User: A tryptophan sits on a strand at this site of the target, a bacterial protein with a PadR transcription regulator N-terminal domain. How does a 79-residue minibinder meet it?

Target sequence: MAEDKGLQKSTATTLVLVVLLDGARHGYDIAREVERRSENRLMFSHGTLYPVLYALEKSGDLESCWEQPIGERKRRVYALTDSGRREAEKAIAEWREFSTAMSKVIGANGHEQPA

Starting binder: GPDDQYADPGDYLDEYLELVPSERLVRVGGAYFDARERGDSSPAEIVRKLRRDLAALPEVPESVKRRIIRRAEREAARQ

Predicted starting complex, target first:
């Protein structure tokens, strides 16, 4: 049916940017890091991940290069540009504002303990 | 070890994207790797779908399509 949703593109983009703030990674490792940090609550499909990486590189928020460790196949490594860092910080701030607003609405019903 | 190289699902797709920058090829490649990871289709079925998806991409030269398919067939044969 129409319930085949993965992560929304905007959410997927934010997660990619956030993971890469900590340093450059292979594309596959980005997905694994999101899964690890979220305890498998947020999962990337390859069909979501790679189009996001492609779009961010075209926009200038990511750059990439080949690396080849000794005895290994070449792998594509992605890193934030300066523009990508600014977009990551903007995305984090926007999410924090949204989360705060959501918490205020939810807490108004009295269903959650005050922190 | 040499088994670590087997587990890198995207390395050859990235090489082809430098030759043929296509968002649709990116999506086809992603779907291929998702199908391999899910494992609910046989390797032969996964390769057949990849052939159909690539056939729908006129922006990708036939020689590049053949290279992609040959590699997928080799990977399927290892299983």
């Amino acid at each position: 049916m129409a319930e085949d949703k993965g992560l929304q593109k905007s959410t997927a983009t934010t997660l990619v940017l956030v993971v890469l703030l900590d340093g450059a990674r292979h594309g596959y490792d980005i997905a694994r890091e999101v899964e690890r940090r979220s305890e498998n609550r947020l999962m990337f499909s390859h069909g979501t991940l790679y189009p996001v990486l492609y779009a961010l590189e075209k926009s200038g928020d990511l750059e990439s290069c080949w690396e080849q460790p000794i005895g290994e196949r070449k792998r594509r490594v992605y890193a934030l540009t300066d523009s990508g860092r600014r977009e990551a910080e903007k995305a984090i701030a926007e999410w924090r504002e949204f989360s705060t607003a959501m918490s205020k609405v939810i807490g108004a019903n009295g269903h959650e303990q005050p922190a | 070890g040499p088994d670590d190289q087997y587990a890198d699902p995207g390395d050859y797709l990235d090489e082809y994207l430098e030759l043929v920058p296509s968002e649709r090829l990116v999506r086809v490649g992603g779907a291929y790797f998702d199908a391999r990871e899910r494992g609910d289709s046989s390797p032969a079925e996964i390769v057949r779908k990849l052939r159909r998806d690539l056939a729908a991409l006129p922006e990708v030269p036939e020689s590049v399509k053949r290279r992609i398919i040959r590699r997928a067939e080799r990977e399927a044969a290892r299983q």

Advisor: The binder's first helix lies against that residue, Trp66, and nearby Arg76. Its second helix meets the target's His46, Tyr50, Pro51 and Tyr54. All structures here are computed, and computation, not measurement, also decides whether an edit helps, hurts or leaves binding alone.

User: The binder's Asp14, in the first helix, packs against the target's Trp66 and Arg76. What does Asp14 to Gln do?

Advisor: This mutant ranks better and becomes the current lead. Gln14 keeps both contacts and adds a hydrogen bond to the target's Tyr78, while binder Leu17 now meets target Tyr54. A longer, neutral side chain may suit this aromatic neighborhood better than a short acid.

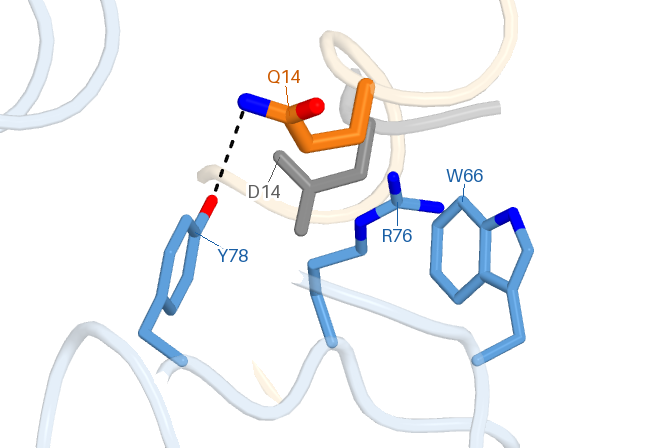
Asp14 to Gln beside Trp66, Arg76 and Tyr78, with the old side chain gray, the new one orange and target residues blue. Dashes in these pictures mark polar contacts in a single prediction; the text counts only contacts that most of the models share.

User: What about Ala7 to Leu with Gly29 to Met? Ala7, in a binder loop, touches the target's Arg73 and Arg75 and makes a backbone hydrogen bond with Lys74. Gly29, in the second helix, has no lasting target contact.

Advisor: Predicted binding is stronger, so both edits join Gln14 in the current lead. Leu7 touches only Arg73, and Met29 stays off the target. Binder residues 5 and 6 lose contacts, but Pro9 gains the target's His46, and Gly10 and Leu13 engage its Tyr50. The first helix may be seated better, though neither edit can be credited alone.

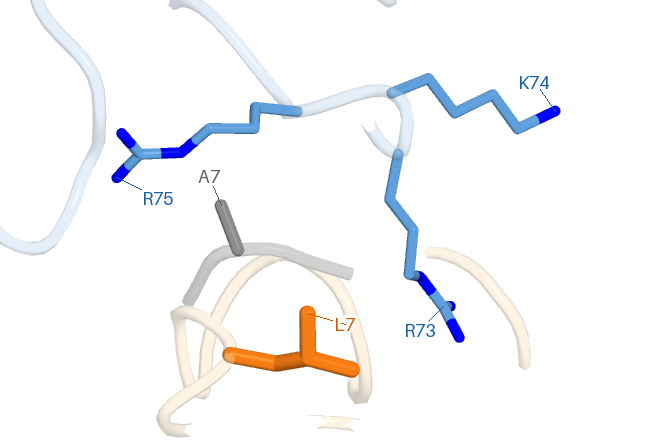
Ala7 to Leu, with the target's Arg73, Lys74 and Arg75.

User: The backbone of binder Gly10 now hydrogen-bonds to target Tyr50. How does Gly10 to Leu fare?

Advisor: It ranks about level, and the current lead stays. Leu10 keeps that bond and nestles against the target's Gly27, Tyr50, Leu53 and Tyr78. However, binder Asp8 and Asp34 lose hydrogen bonds to target Tyr50 and His46, respectively, which may offset the added packing.

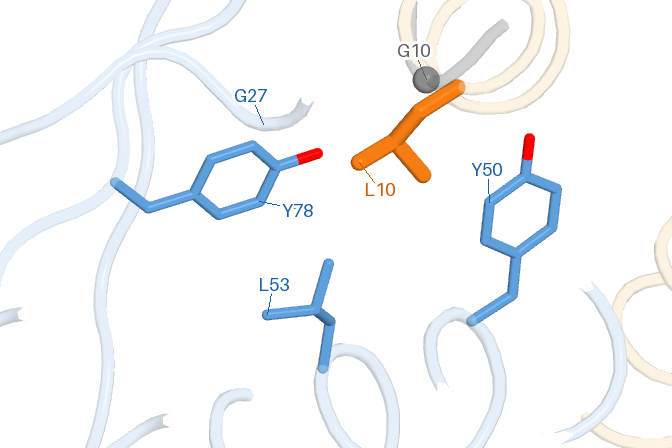
Gly10 to Leu, with the target's Gly27, Tyr50, Leu53 and Tyr78.

User: Suppose Gly10 to Leu comes with Asp8 to Thr. Asp8, in the binder's loop, rests on target Tyr28, hydrogen-bonds to its backbone and to Tyr50, and forms a salt bridge with Arg75.

Advisor: The model sees no real change, and the pair is set aside. Leu10 packs as before, while Thr8 keeps only the packing on Tyr28. Either gains and losses cancel, or neither matters much.

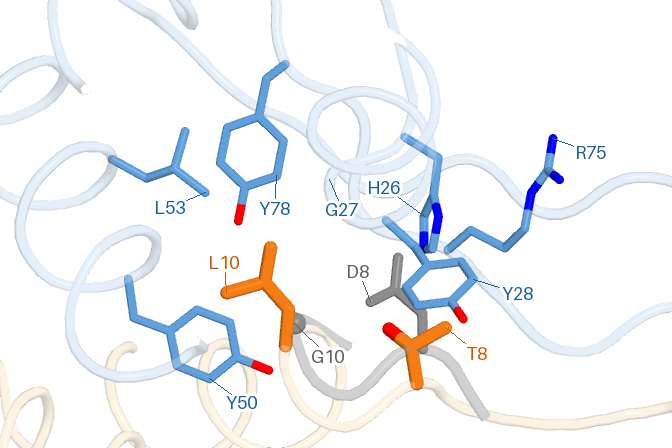
Asp8 to Thr and Gly10 to Leu, with target residues including Tyr28, Tyr50, Leu53 and Arg75.

User: And Asp8 to Thr alone, with those same polar contacts at stake?

Advisor: Predicted binding holds steady, so the current lead keeps Asp8. Thr8 again just rests on target Tyr28, while binder Gln5 and Tyr6 regain contacts with target Lys74. Asp8's polar bonds seem dispensable, perhaps because the loop can settle in another way.

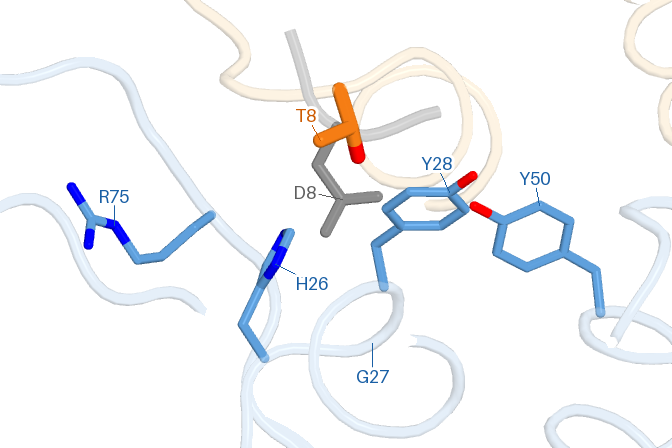
Asp8 to Thr, with target residues including Tyr28, Tyr50 and Arg75.

User: Binder Pro9, early in the first helix, leans on the target's His46 and Tyr50, and Phe33, in the second, leans on His46. What comes of Pro9 to Leu plus Phe33 to Leu?

Advisor: This is a poorer predicted binder and is dropped. Leu33 touches both His46 and Tyr50, but Leu9 has no stable contact, and binder Asp8 and Gly10 lose their hydrogen bonds to Tyr50. Proline's rigidity may position the start of the helix, although the Phe33 edit could also be responsible.

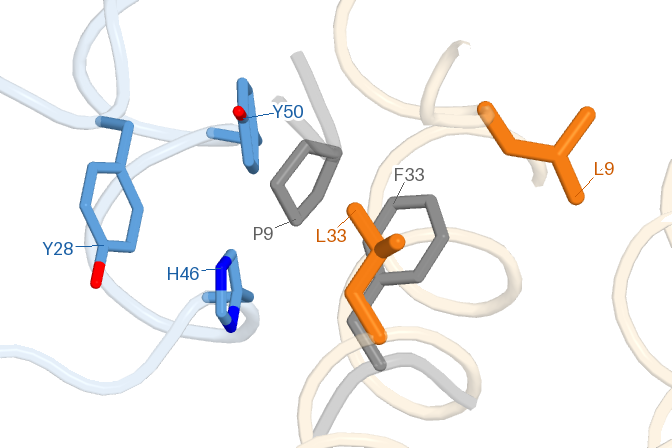
Pro9 to Leu and Phe33 to Leu, with the target's Tyr28, His46 and Tyr50.

User: Leu17, further along the binder's first helix, lies against target Tyr54. What happens with Leu17 to Ala?

Advisor: The mutant ranks worse, and Leu17 stays. Ala17 hardly grazes Tyr54, probably because a methyl group is too short to cover the ring.

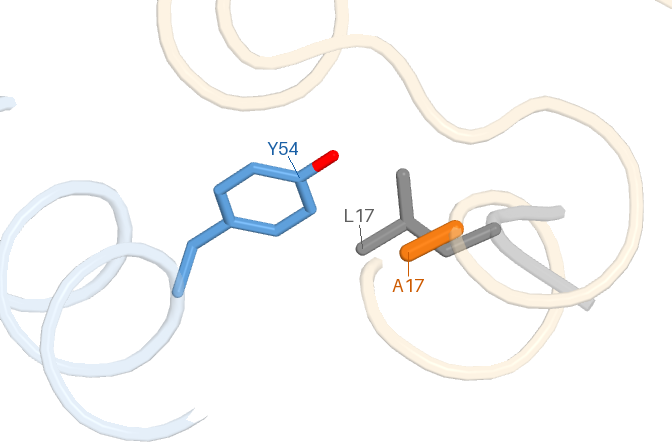
Leu17 to Ala, with the target's Tyr54.

User: How about Gly10 to Leu with Leu19 to Ile? Gly10 has its backbone bond to target Tyr50, and Leu19, in the same binder helix, makes no regular target contact.

Advisor: The ranking is essentially unchanged, so neither is kept. Ile19 stays clear of the target, and Leu10 gains the same packing and costs the same hydrogen bonds as it does alone. There appears to be room for leucine here, but no net reward.

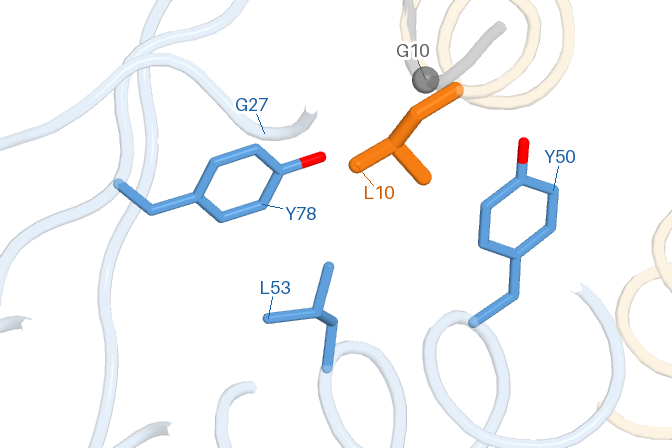
Gly10 to Leu, with the target's Gly27, Tyr50, Leu53 and Tyr78.

User: Arg38, in the binder's second helix, only brushes target Lys5. What does reversing its charge with Arg38 to Asp do?

Advisor: Predicted binding is much the same, and the current lead stands. Asp38 finds no steady partner, which suggests this position is too peripheral for its charge to count.

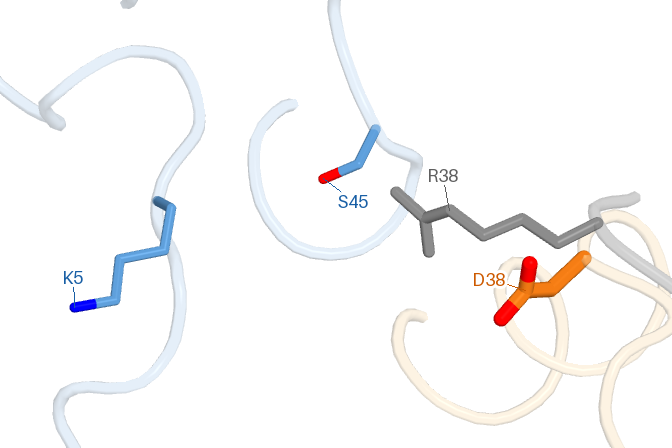
Arg38 to Asp, with the target's Lys5 and Ser45.

User: In that helix, Asp34 packs against the target's Ser45 and His46, hydrogen-bonding to the His46 side chain and the backbone of His46 and Gly47. Binder Glu37 also bonds to His46. What of Asp34 to Asn with Glu37 to Asn?

Advisor: By the model, this mutant is less likely to bind, so both acids stay. Asn34 keeps only the backbone bonds, Asn37 still bonds to His46, and binder Arg27 leaves target Pro51. Gly47 lies near the start of a target helix, where free backbone NH groups generally favor a negative charge. Losing that charge may be the cost, but the edits are not tested separately.

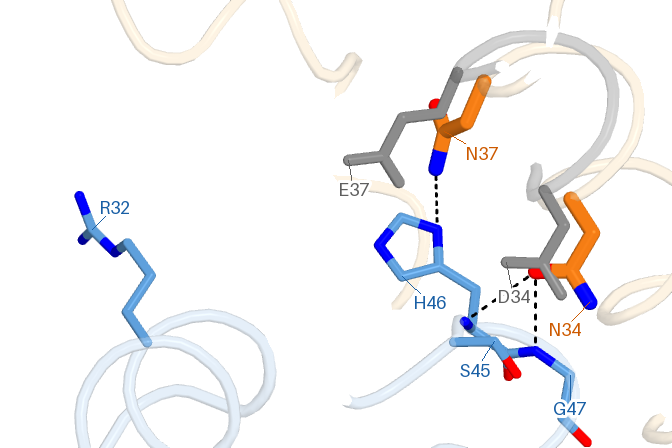
Asp34 to Asn and Glu37 to Asn, with the target's Arg32, Ser45, His46 and Gly47.

User: Back at the binder's contact with target Tyr54, how does Leu17 to Met compare?

Advisor: Predicted binding is weaker, and the edit is discarded. Met17 still reaches Tyr54, but binder Ser22 loses its backbone hydrogen bond to that residue. Taken with the alanine result, this suggests that leucine's branched shape matters as well as its nonpolar character.

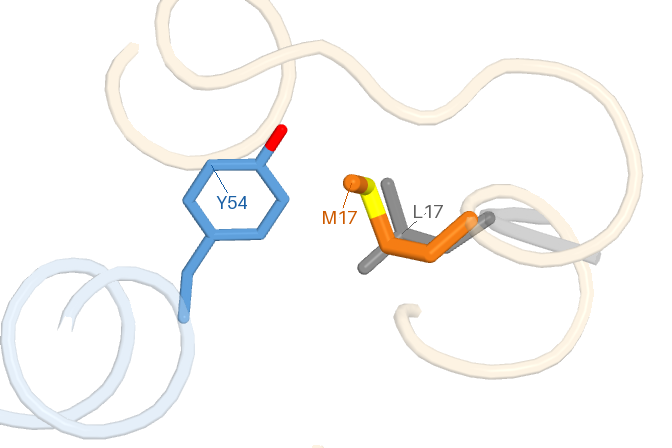
Leu17 to Met, with the target's Tyr54.

User: What about Asp34 to Gln by itself, where the binder meets the target's Ser45, His46 and Gly47?

Advisor: It ranks worse than the current lead, which keeps Asp34. Gln34 loses the hydrogen bonds and only skims Gly47, while binder Ser22 and Arg27 let go of target Tyr54 and Pro51. Glutamine is both longer and uncharged, so this spot likely prefers a short acid.

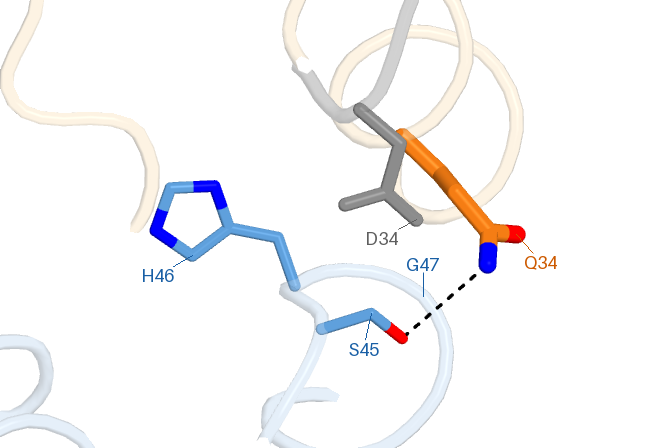
Asp34 to Gln, with the target's Ser45, His46 and Gly47.

User: Neither Tyr16, in the binder's first helix, nor Glu75, in its fourth, stays in touch with the target. How do Tyr16 to Leu and Glu75 to Met fare together?

Advisor: They make a better predicted binder, and both enter the current lead. Neither new side chain engages the target. Binder Phe33 gains target Tyr50, while Gln14 loses its bond to target Tyr78, so that bond is apparently not essential. The contacts do not explain the gain well; an effect on the binder's own fold is possible.

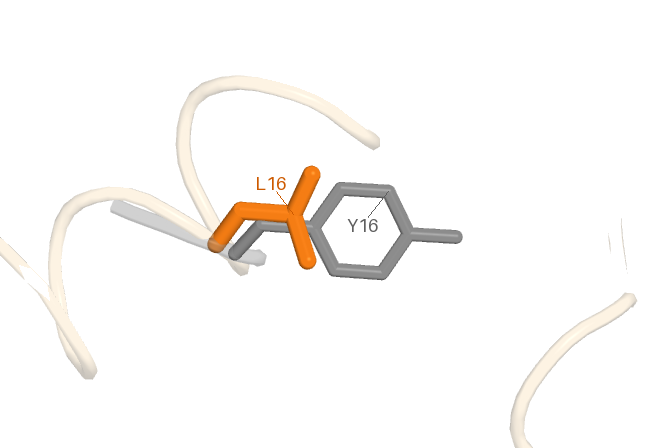
Tyr16 to Leu, with no target residue close enough to be drawn.

User: Asp11, in the binder's first helix, packs against the target's Trp66 and Arg75, forms a salt bridge with Arg75 and hydrogen-bonds to the backbone of Arg76. What follows from Asp11 to Gly?

Advisor: Predicted binding weakens, so Asp11 remains. Gly11 scarcely reaches Trp66 or Arg76. Binder Asp8 steps in at Arg75 and Arg76, yet Glu18 loses Trp66 and Gly10 loses its bond to target Tyr50. The acid probably anchors this helix to the target's strands, and glycine may also loosen the helix itself.

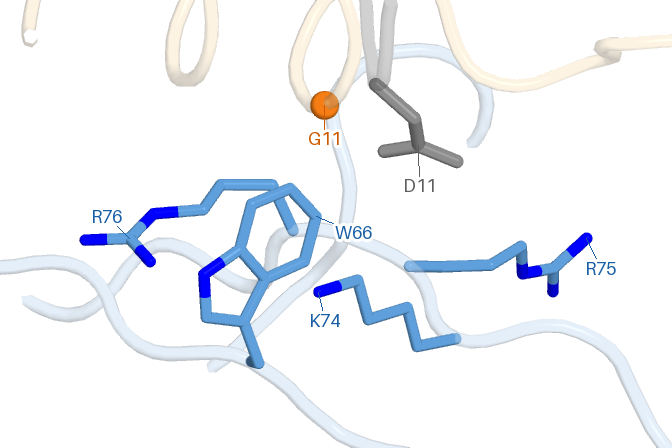
Asp11 to Gly, with the target's Trp66, Lys74, Arg75 and Arg76.

User: In the current lead, Arg38 has no persistent target contact. What does Arg38 to Lys do?

Advisor: It ranks neither better nor worse and is not adopted. Lys38 makes only a glancing contact with target Glu3, and binder Glu15 meets target Lys74. As with aspartate, the position seems to matter little.

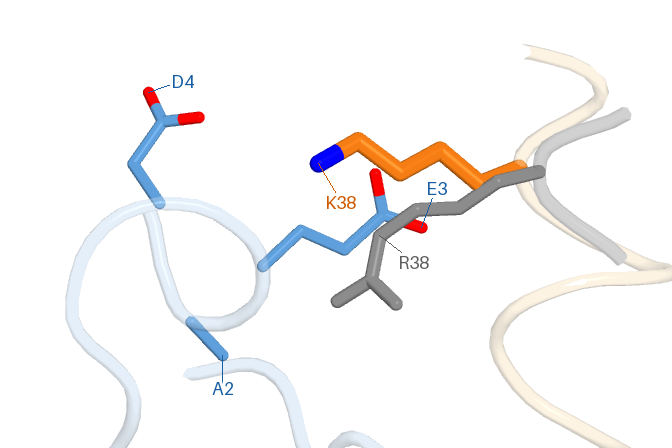
Arg38 to Lys, with the target's Ala2, Glu3 and Asp4.

User: Ser22, in the loop between the binder's first two helices, bonds through its backbone to target Tyr54. Asp34 still holds the target's Ser45, His46 and Gly47. What about Ser22 to Leu with Asp34 to Gly?

Advisor: This mutant ranks far worse and is rejected. The model cannot place it reliably on the target, so no new contacts can be read. Removing the Asp34 side chain is a plausible cause, given the other edits there, but Leu22 may also disturb the loop.

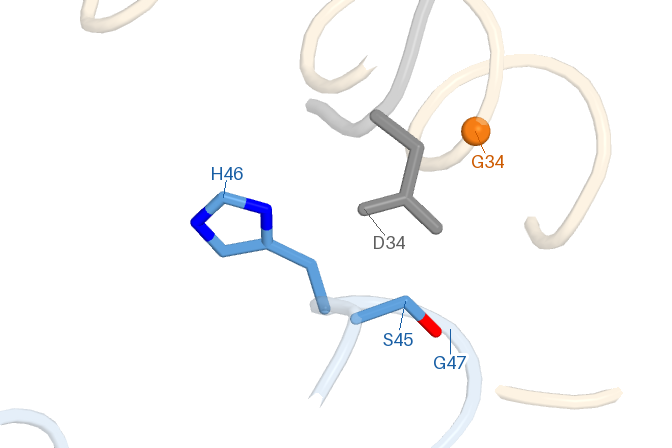
Asp34 to Gly near the target's Ser45, His46 and Gly47, with the mutant laid onto the current lead's pose.

User: Which design comes out best overall, and what does this target want?

Advisor: The best carries Ala7 to Leu, Asp14 to Gln, Tyr16 to Leu, Gly29 to Met and Glu75 to Met. It ranks far better than the start, and its interface is predicted with confidence.

Final binder: GPDDQYLDPGDYLQELLELVPSERLVRVMGAYFDARERGDSSPAEIVRKLRRDLAALPEVPESVKRRIIRRAERMAARQ

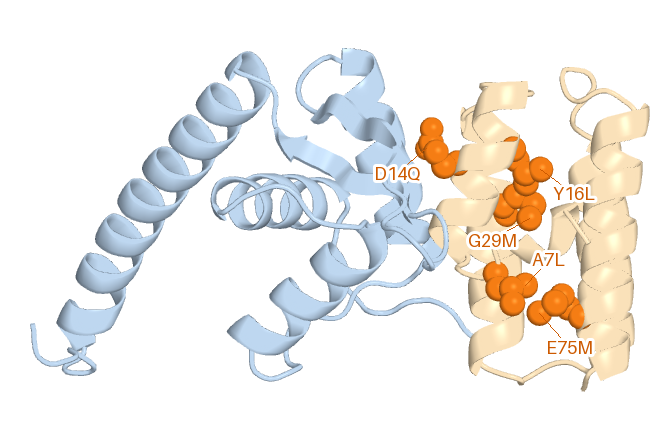
The whole final complex, with the target pale blue, the binder pale orange and side chains that differ from the start as orange spheres.

On the target's strands, around Trp66, Arg75 and Arg76, the predictions favor an acid at binder position 11 and glutamine over aspartate at 14. Binder Glu15 and Glu18 add salt bridges to target Lys74 and Arg76, though neither is tested.

Along the target's Tyr50, Pro51 and Tyr54, they favor nonpolar cover, with leucine at binder position 17, supported by the untested Leu13 and Val26. At the target's His46 and Gly47, they favor a short acid, Asp34. Binder Pro9, Ser22, Phe33 and Glu37 seem worth keeping, though each is changed only alongside another edit.

Binder positions 8, 10, 19 and 38 tolerate the edits tried without a predicted gain. What the predictions advise avoiding is glycine at 11, alanine or methionine at 17, and lengthening, neutralizing or removing the side chain at 34.